Student: The target is a topoisomerase C-terminal repeat-containing protein from Trichlorobacter lovleyi.

Target sequence: MSLKCPCCKEGQIEVREKNFFCENYVPEGGTEECNFILWRSDLEKFGRAKLTEEEAIKLIRGEQIELKGLKSKAGNKFDCRGELAEMVGLDEKKRWQVKFVFETERRVLGE

Starting minibinder: NHRIRKLRKLLFQVAMLVFFEEVTDEKDLKRAKRLAKKLVRKYIGKYSKKVDRIIKKIEKILTKLYYAKEVKDYVKKLKEIDKLVDELAQ

Predicted complex (target, then binder):
């Protein structure tokens, strides 16, 4: 399968048992280095099964996927869509992960 | 303005960290507030009492998100942050 990295836009995505990563991925690299890795277990803390290869392909291509039956930290169930995004953590480091997209949120922000 | 769109996106990410992800105690909440303040100062670039007041409002929203339980409350708080970002752009 041939997928272009959403980070560096040039590298091929490698498919592994636990993750998907760019061939140009540099662990602990600087801001100029490719940092794309996506874990199949990204959503397990929300009670969701591991990402399939088909789901990862959609995300990497910039498409949204349906996310149903997720659990918040308070244990409340919710549904939304997911998209791939490079997000900032409290340590100010950036990492790629699934970002939640809500219809109400999108309408407020996009309208 | 490109800078304002980027600030909005990053502040929404901070809100997500607070409600959904890695903010699990008061220490993490303080770190999230510091990050939000740092982001506003970086992307707005000007210093004023108006900017400081809006930073305080954002910090208060993050506290409310920390204690919020329902996703609908999270969505409402994102709308409030969006309006505050619009005020910063004026």

Tutor: Every structure and binding effect we discuss comes from prediction, and none from measurement.

Student: The first variant changes the binder's arginine 8 to aspartate, in helix 1, where it has no steady target contact. How does binding change?

Tutor: Predicted binding stays as is, so the starting design remains the current lead. Asp8 only grazes target Val108, suggesting that charge matters little here.

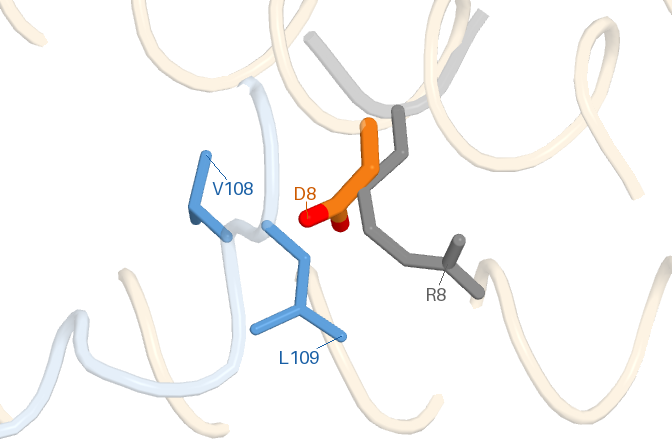
Arginine 8 to aspartate near target Val108 and Leu109, with the old side chain gray, the new one orange and target residues blue. In every panel, a dashed line is a polar contact in that particular model; the description keeps to bonds found in a majority of the models.

Student: Next come methionine 16 to valine, valine 23 to glutamine and valine 75 to threonine. The old residues touch target Met87, Lys99 and Phe100; Lys73 and Leu90; and Phe102, respectively. Better or worse?

Tutor: Far worse, in the prediction, with no reliable placement on the target. Shrinking or polarising three greasy contacts may be too much, but the blame can't be divided.

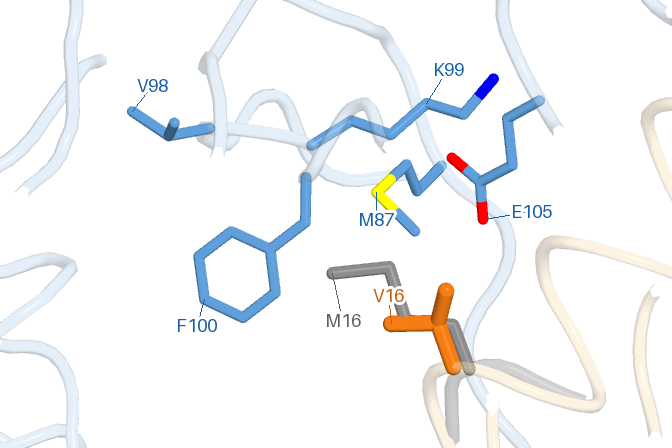
Methionine 16 to valine, with target Met87, Lys99 and Phe100.

Student: Take methionine 16 to arginine, tyrosine 67 to lysine and valine 75 to isoleucine. Tyr67, in helix 3, has no steady target contact. Does this variant hold on as well?

Tutor: Yes, and it is predicted to hold better, becoming the current lead. Arg16 keeps target Met87 and Phe100 and hydrogen-bonds to Val98's backbone. Ile75 still meets target Phe102, while Lys67 stays clear. Arginine's long stem and polar tip plausibly help, though no edit is isolated.

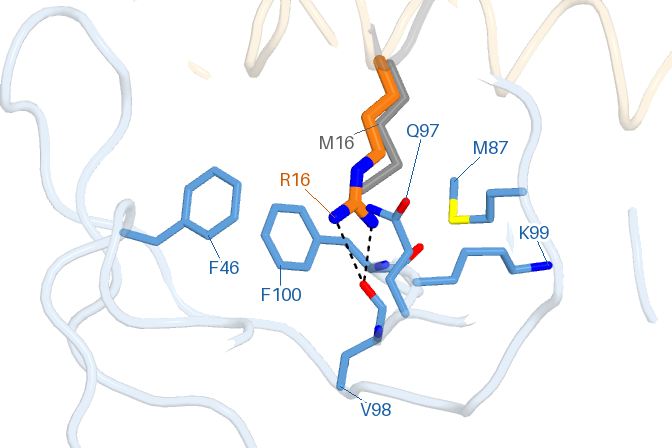
Methionine 16 to arginine, with target Met87, Val98 and Phe100.

Student: Categorise phenylalanine 12 to tyrosine, phenylalanine 20 to serine and lysine 79 to glutamate. Phe12 touches target Glu105 and Val108, and Lys79 touches Thr104. Phe20 nestles among target Phe46, Ser72, Phe78, Phe100 and Phe102.

Tutor: Strongly affinity-reducing, as modelled, and no convincing complex forms. Taking a ring out of that aromatic cluster is the likeliest cause, though the other edits may contribute.

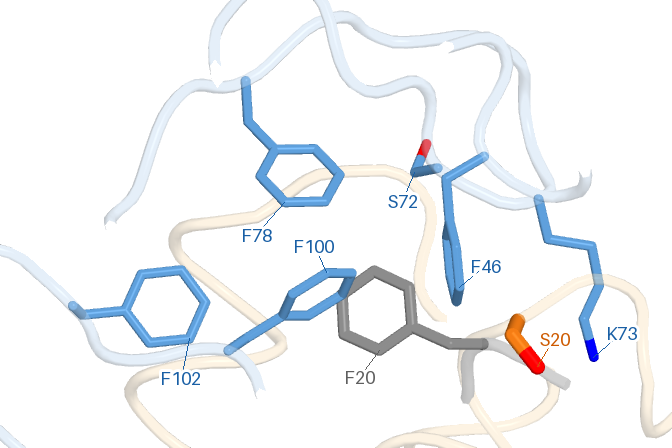
Phenylalanine 20 to serine, with target Phe46, Phe78, Phe100 and Phe102.

Student: Would glutamate 21 to phenylalanine with lysine 69 to alanine strengthen the grip? Glu21 salt-bridges target Lys45, touches Phe46 and hydrogen-bonds to Gln97. Lys69, in a loop, touches target Ala74 and bonds through its backbone to Asn76.

Tutor: No, the predicted grip weakens greatly. Ala69 keeps only the backbone bond. Phe21 lies against target Lys45 and Phe46 but cannot make glutamate's polar links, probably the main cost.

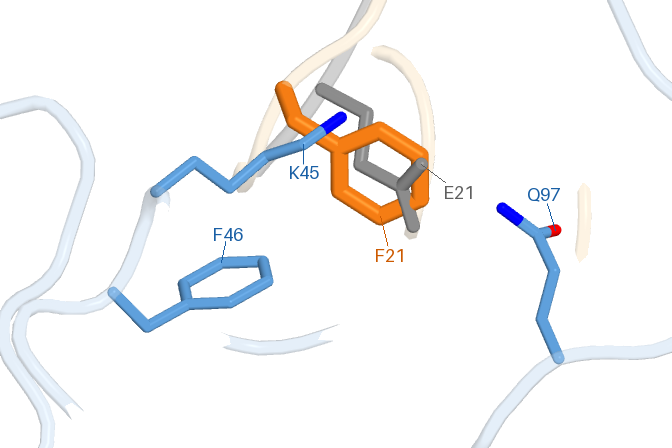
Glutamate 21 to phenylalanine, with target Lys45, Phe46 and Gln97.

Student: What about arginine 8 to methionine, aspartate 28 to glutamate and isoleucine 75 to methionine? In the current lead they touch target Val108, Leu90 and Phe102, respectively.

Tutor: They erode predicted binding. All three keep their partners, so the contacts don't explain the loss.

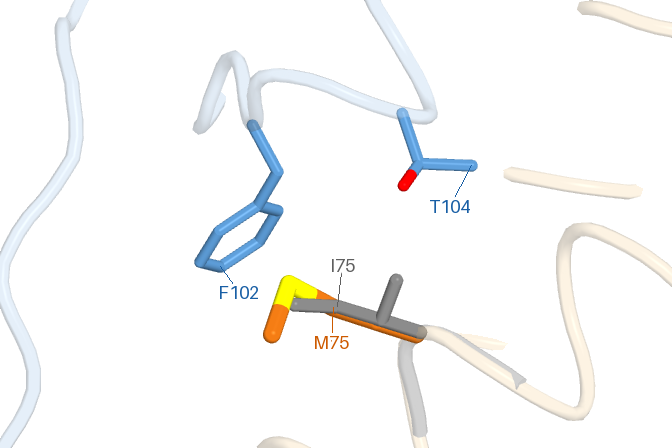
Isoleucine 75 to methionine, with target Phe102 and Thr104.

Student: Is lysine 69 to serine alone better or worse, given its contacts with target Ala74 and Asn76?

Tutor: Neither; it is predicted to be about the same, and the current lead stays. Ser69 loses Ala74 but keeps the backbone bond to Asn76. The long side chain seems dispensable, which points to losing Glu21 as the earlier problem.

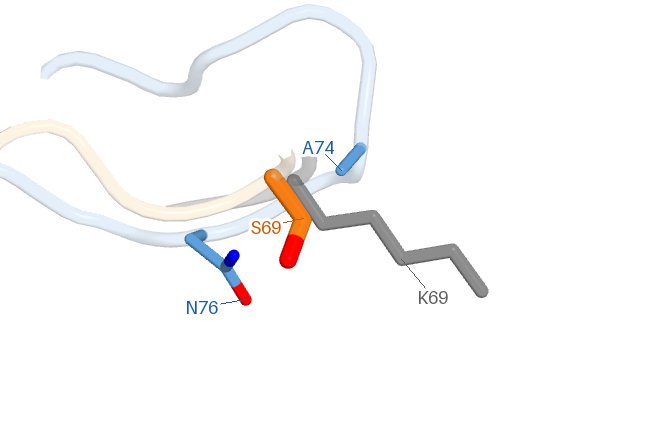
Lysine 69 to serine, with target Ala74 and Asn76.

Student: Does the binder hold on as well with valine 18 to tyrosine? This helix 1 residue bonds through its backbone to target Lys73.

Tutor: No, it is expected to hold far less well, and its position becomes uncertain. Tyrosine has the same backbone, so perhaps its bulk prevents a close approach.

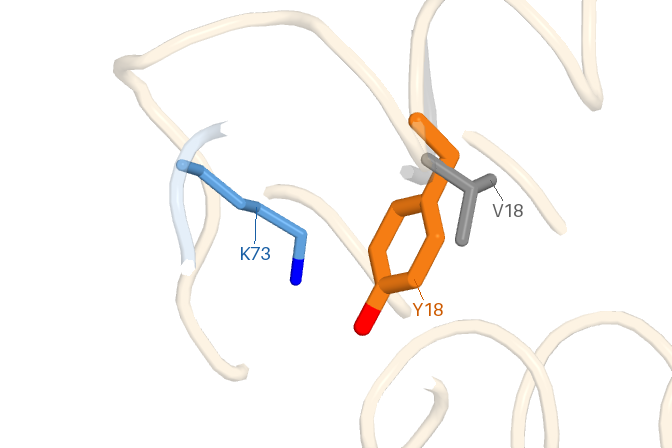
Valine 18 to tyrosine, with target Lys73.

Student: Categorise histidine 2 to leucine, in helix 1, with leucine 39 to phenylalanine, in helix 2. Neither old residue steadily touches the target.

Tutor: Affinity-enhancing in the prediction, and this becomes the current lead. Phe39 reaches target Val88, while Leu2 makes no lasting contact. The added hydrophobic contact is a plausible reason, but the edits aren't separated.

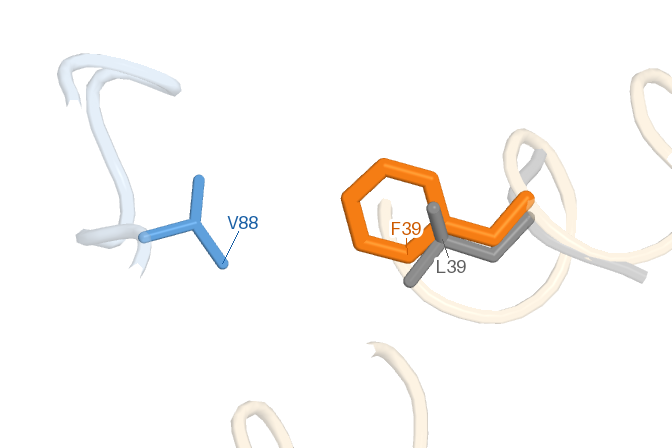
Leucine 39 to phenylalanine, with target Val88.

Student: Would phenylalanine 19 to valine with phenylalanine 20 to valine tighten the grip? Phe19 brushes target Ser72 and Lys73, and Phe20 sits in the aromatic cluster.

Tutor: No, the computed grip is much weaker, with no dependable binding arrangement. Valine is hydrophobic but probably too short to fill Phe20's place. Losing Phe19 may matter too.

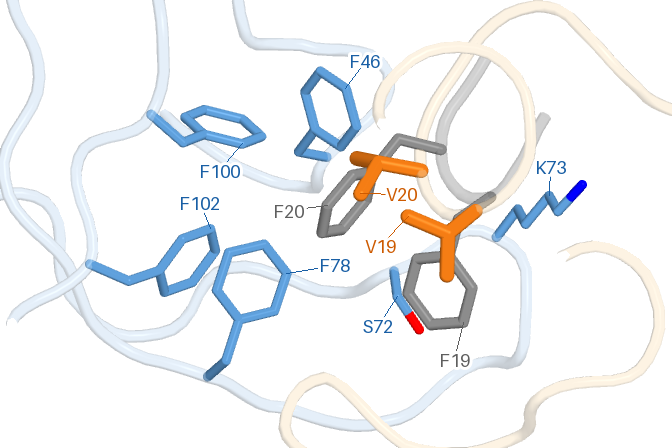
Phenylalanines 19 and 20 to valine, with target Lys73, Phe46, Phe78 and Phe100.

Student: How does leucine 35 to phenylalanine change binding? Leu35, in helix 2, rests against target Glu92.

Tutor: It lowers predicted binding. Phe35 adds target Leu90, but binder Lys38 stops packing against Glu92, and binder Gln13 against Val88. The ring may displace other useful contacts.

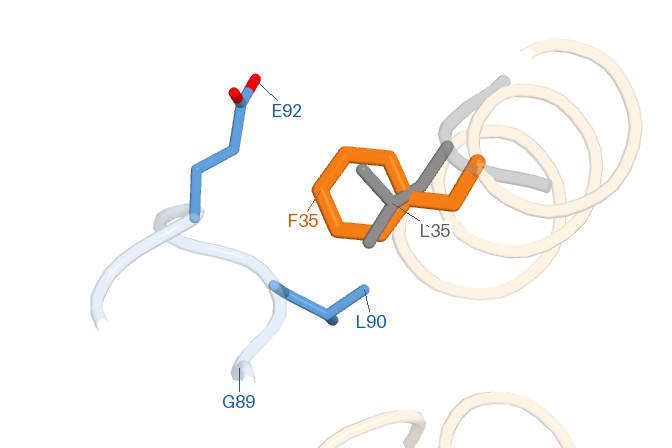
Leucine 35 to phenylalanine, with target Gly89, Leu90 and Glu92.

Student: Is valine 71 to tyrosine better or worse? Val71, in helix 4, touches target Phe78 and Phe102.

Tutor: Much worse, by prediction. Tyr71 keeps only Phe102, and binder Glu21 loses its bond to target Gln97. An oversized ring may shift the whole binder.

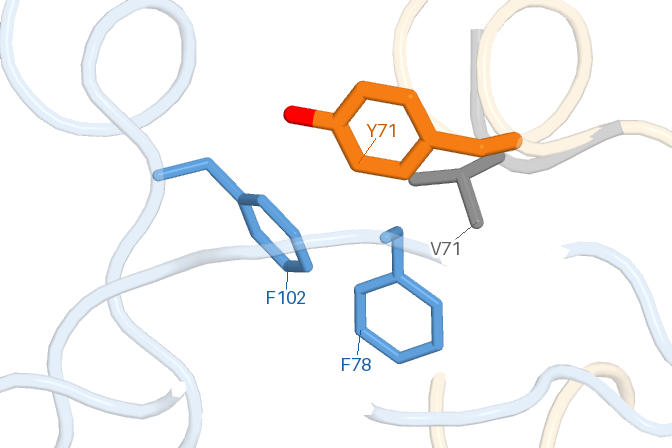
Valine 71 to tyrosine, with target Phe78 and Phe102.

Student: Does the hold survive glutamine 13 to aspartate? Gln13, in helix 1, lies against target Met87 and Val88 and hydrogen-bonds to Val88's backbone.

Tutor: Yes, the predicted hold improves, giving a new current lead. Asp13 keeps those contacts. Binder Lys9 gains a bond to target Glu86's backbone, binder Leu10 meets Val88, and binder Lys6 no longer sits near the like-charged target Lys94. The shorter side chain may let the helix settle better.

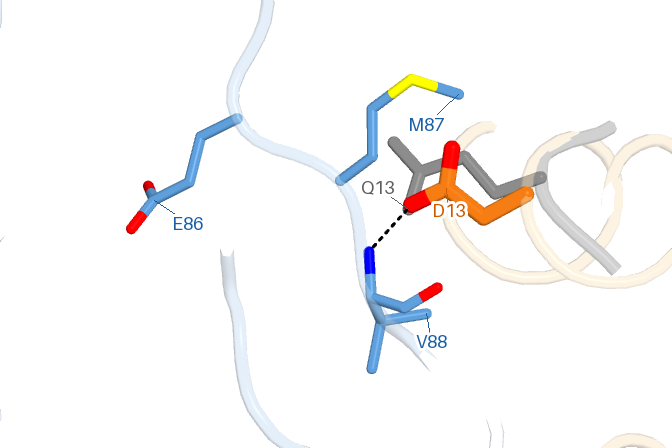
Glutamine 13 to aspartate, with target Glu86, Met87 and Val88.

Student: Categorise aspartate 13 to alanine, phenylalanine 19 to leucine and alanine 32 to serine. Besides Asp13's contacts, Phe19 brushes target Ser72 and Lys73, and Ala32 brushes Leu90.

Tutor: Sharply affinity-reducing, as computed. All three new residues merely skim the target. The hydrogen bonds from binder positions 9, 13 and 21 disappear, a likely cost that can't be pinned on one edit.

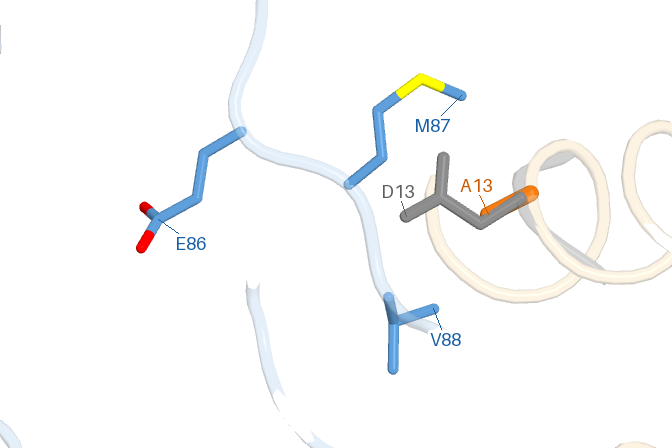
Aspartate 13 to alanine, with target Glu86, Met87 and Val88.

Student: Would aspartate 13 to glycine alone, giving up the side chain against target Met87 and Val88, strengthen the grip?

Tutor: No, it weakens the modelled grip. Gly13 hardly reaches Met87, and the bonds to target Val88 and Glu86 vanish. Shortness is apparently useful only while the side chain can still hydrogen-bond. Glycine may also loosen the helix.

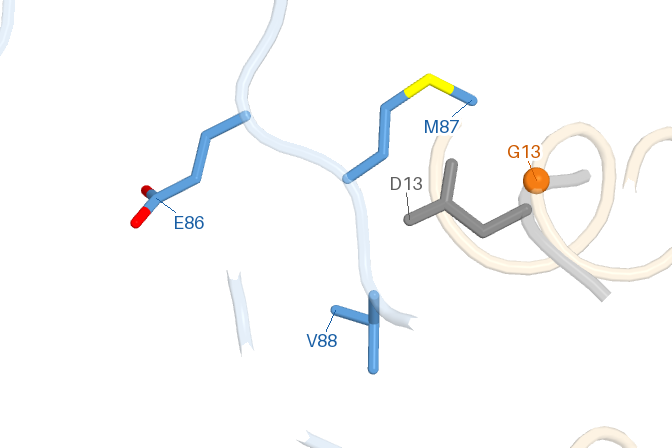
Aspartate 13 to glycine, with target Glu86, Met87 and Val88.

Student: What do valine 23 to leucine, arginine 31 to tyrosine and phenylalanine 39 to tyrosine do? Val23 and Arg31 flank target Leu90, bonding to Lys73 and Leu90's backbone, respectively. Phe39 touches target Val88.

Tutor: They erode predicted binding severely. Tyr31 still touches Leu90, but both bonds go, and Leu23 and Tyr39 make only glancing contact. Binder Glu21 also loses contacts, suggesting that the combination unseats the binder.

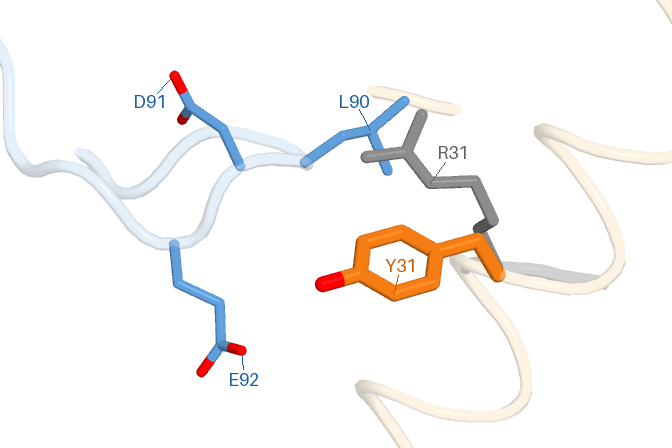
Arginine 31 to tyrosine, with target Leu90, Asp91 and Glu92.

Student: Is arginine 16 to glutamine with lysine 56 to aspartate better or worse? Arg16 touches target Met87 and bonds to Val98's backbone, while Lys56 has no steady target contact.

Tutor: Worse, the prediction says. Gln16 touches target Met87 and Phe100 but misses Val98, and a new salt bridge from binder Asp13 to target Lys99 doesn't compensate. Arginine's reach probably matters, although Asp56, still out of contact, could act indirectly.

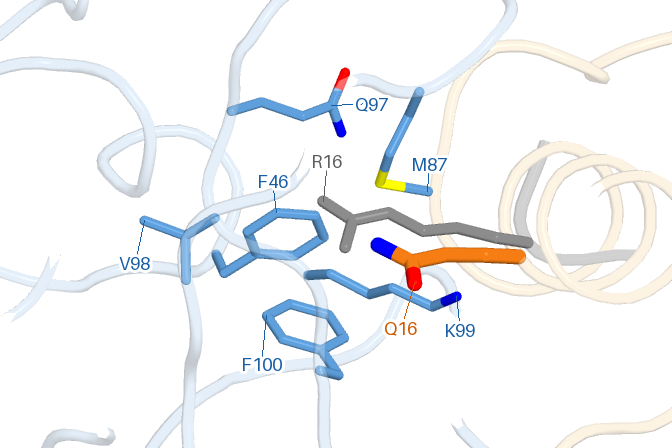
Arginine 16 to glutamine, with target Met87, Val98, Lys99 and Phe100.

Student: Does it hold as well with leucine 10 to glutamate, glutamate 21 to methionine and leucine 35 to isoleucine? The old residues meet target Val88; Lys45, Phe46 and Gln97; and Glu92, respectively.

Tutor: No, the predicted hold is far poorer. Ile35 adds target Leu90, but Glu10 and Met21 only graze the surface. Losing a greasy contact and Glu21's polar links together probably explains it.

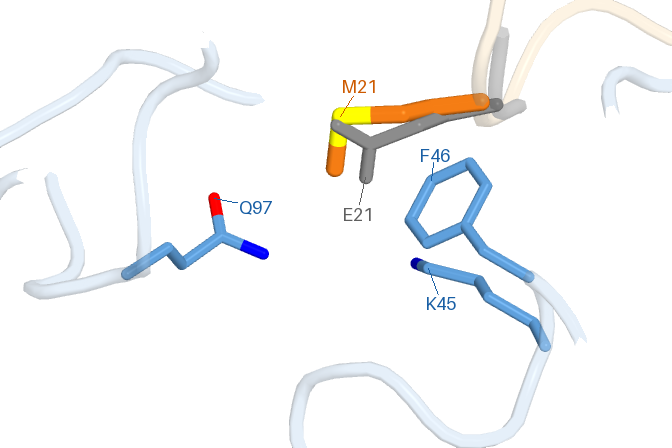
Glutamate 21 to methionine, with target Lys45, Phe46 and Gln97.

Student: Categorise lysine 9 to arginine. Lys9 hydrogen-bonds to target Glu86's backbone.

Tutor: Affinity-neutral in the prediction, so the current lead stays. Arg9 rests against target Glu111 instead, suggesting that the Glu86 bond is replaceable.

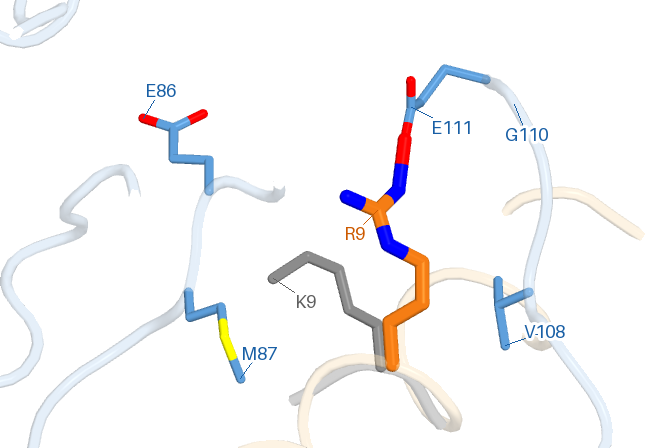
Lysine 9 to arginine, with target Glu86 and Glu111.

Student: Which design comes out best?

Tutor: The one carrying histidine 2 to leucine, glutamine 13 to aspartate, methionine 16 to arginine, leucine 39 to phenylalanine, tyrosine 67 to lysine and valine 75 to isoleucine. It is predicted to bind far better than the start, with a confidently modelled interface.

Final sequence: NLRIRKLRKLLFDVARLVFFEEVTDEKDLKRAKRLAKKFVRKYIGKYSKKVDRIIKKIEKILTKLYKAKEVKDYIKKLKEIDKLVDELAQ

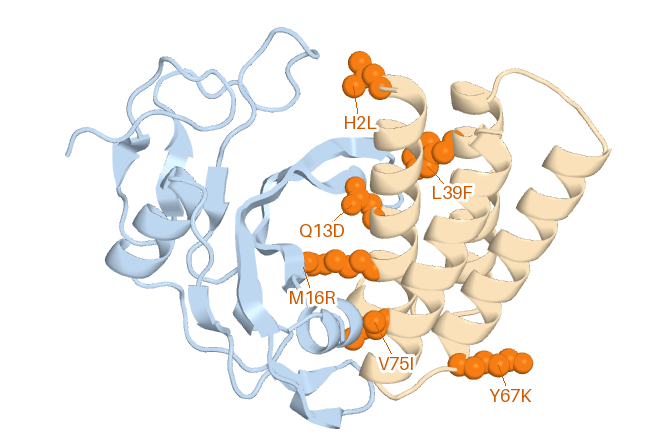
The final complex, with the target pale blue, the binder pale orange and side chains that differ from the start as orange spheres.

Student: So what does this target want from a binder?

Tutor: The predictions favor hydrophobic side chains fitted to the target's phenylalanines: a ring at binder position 20, compact valine at 71 and isoleucine at 75. They also favor greasy contacts from binder Leu10 and Phe39 to target Val88.

Around these, they favor polar groups with the right reach: binder Asp13 for target Val88's backbone, Arg16 for Val98's, Arg31 for Leu90's, and Glu21 for Lys45 and Gln97. Several of these preferences rest on combined edits and are less certain. Binder positions 8, 9 and 69 each tolerate the single substitution tried.

The predictions argue against large rings at binder positions 18, 35 and 71, shrinking Phe20, and stripping the polar groups from Asp13 or Glu21.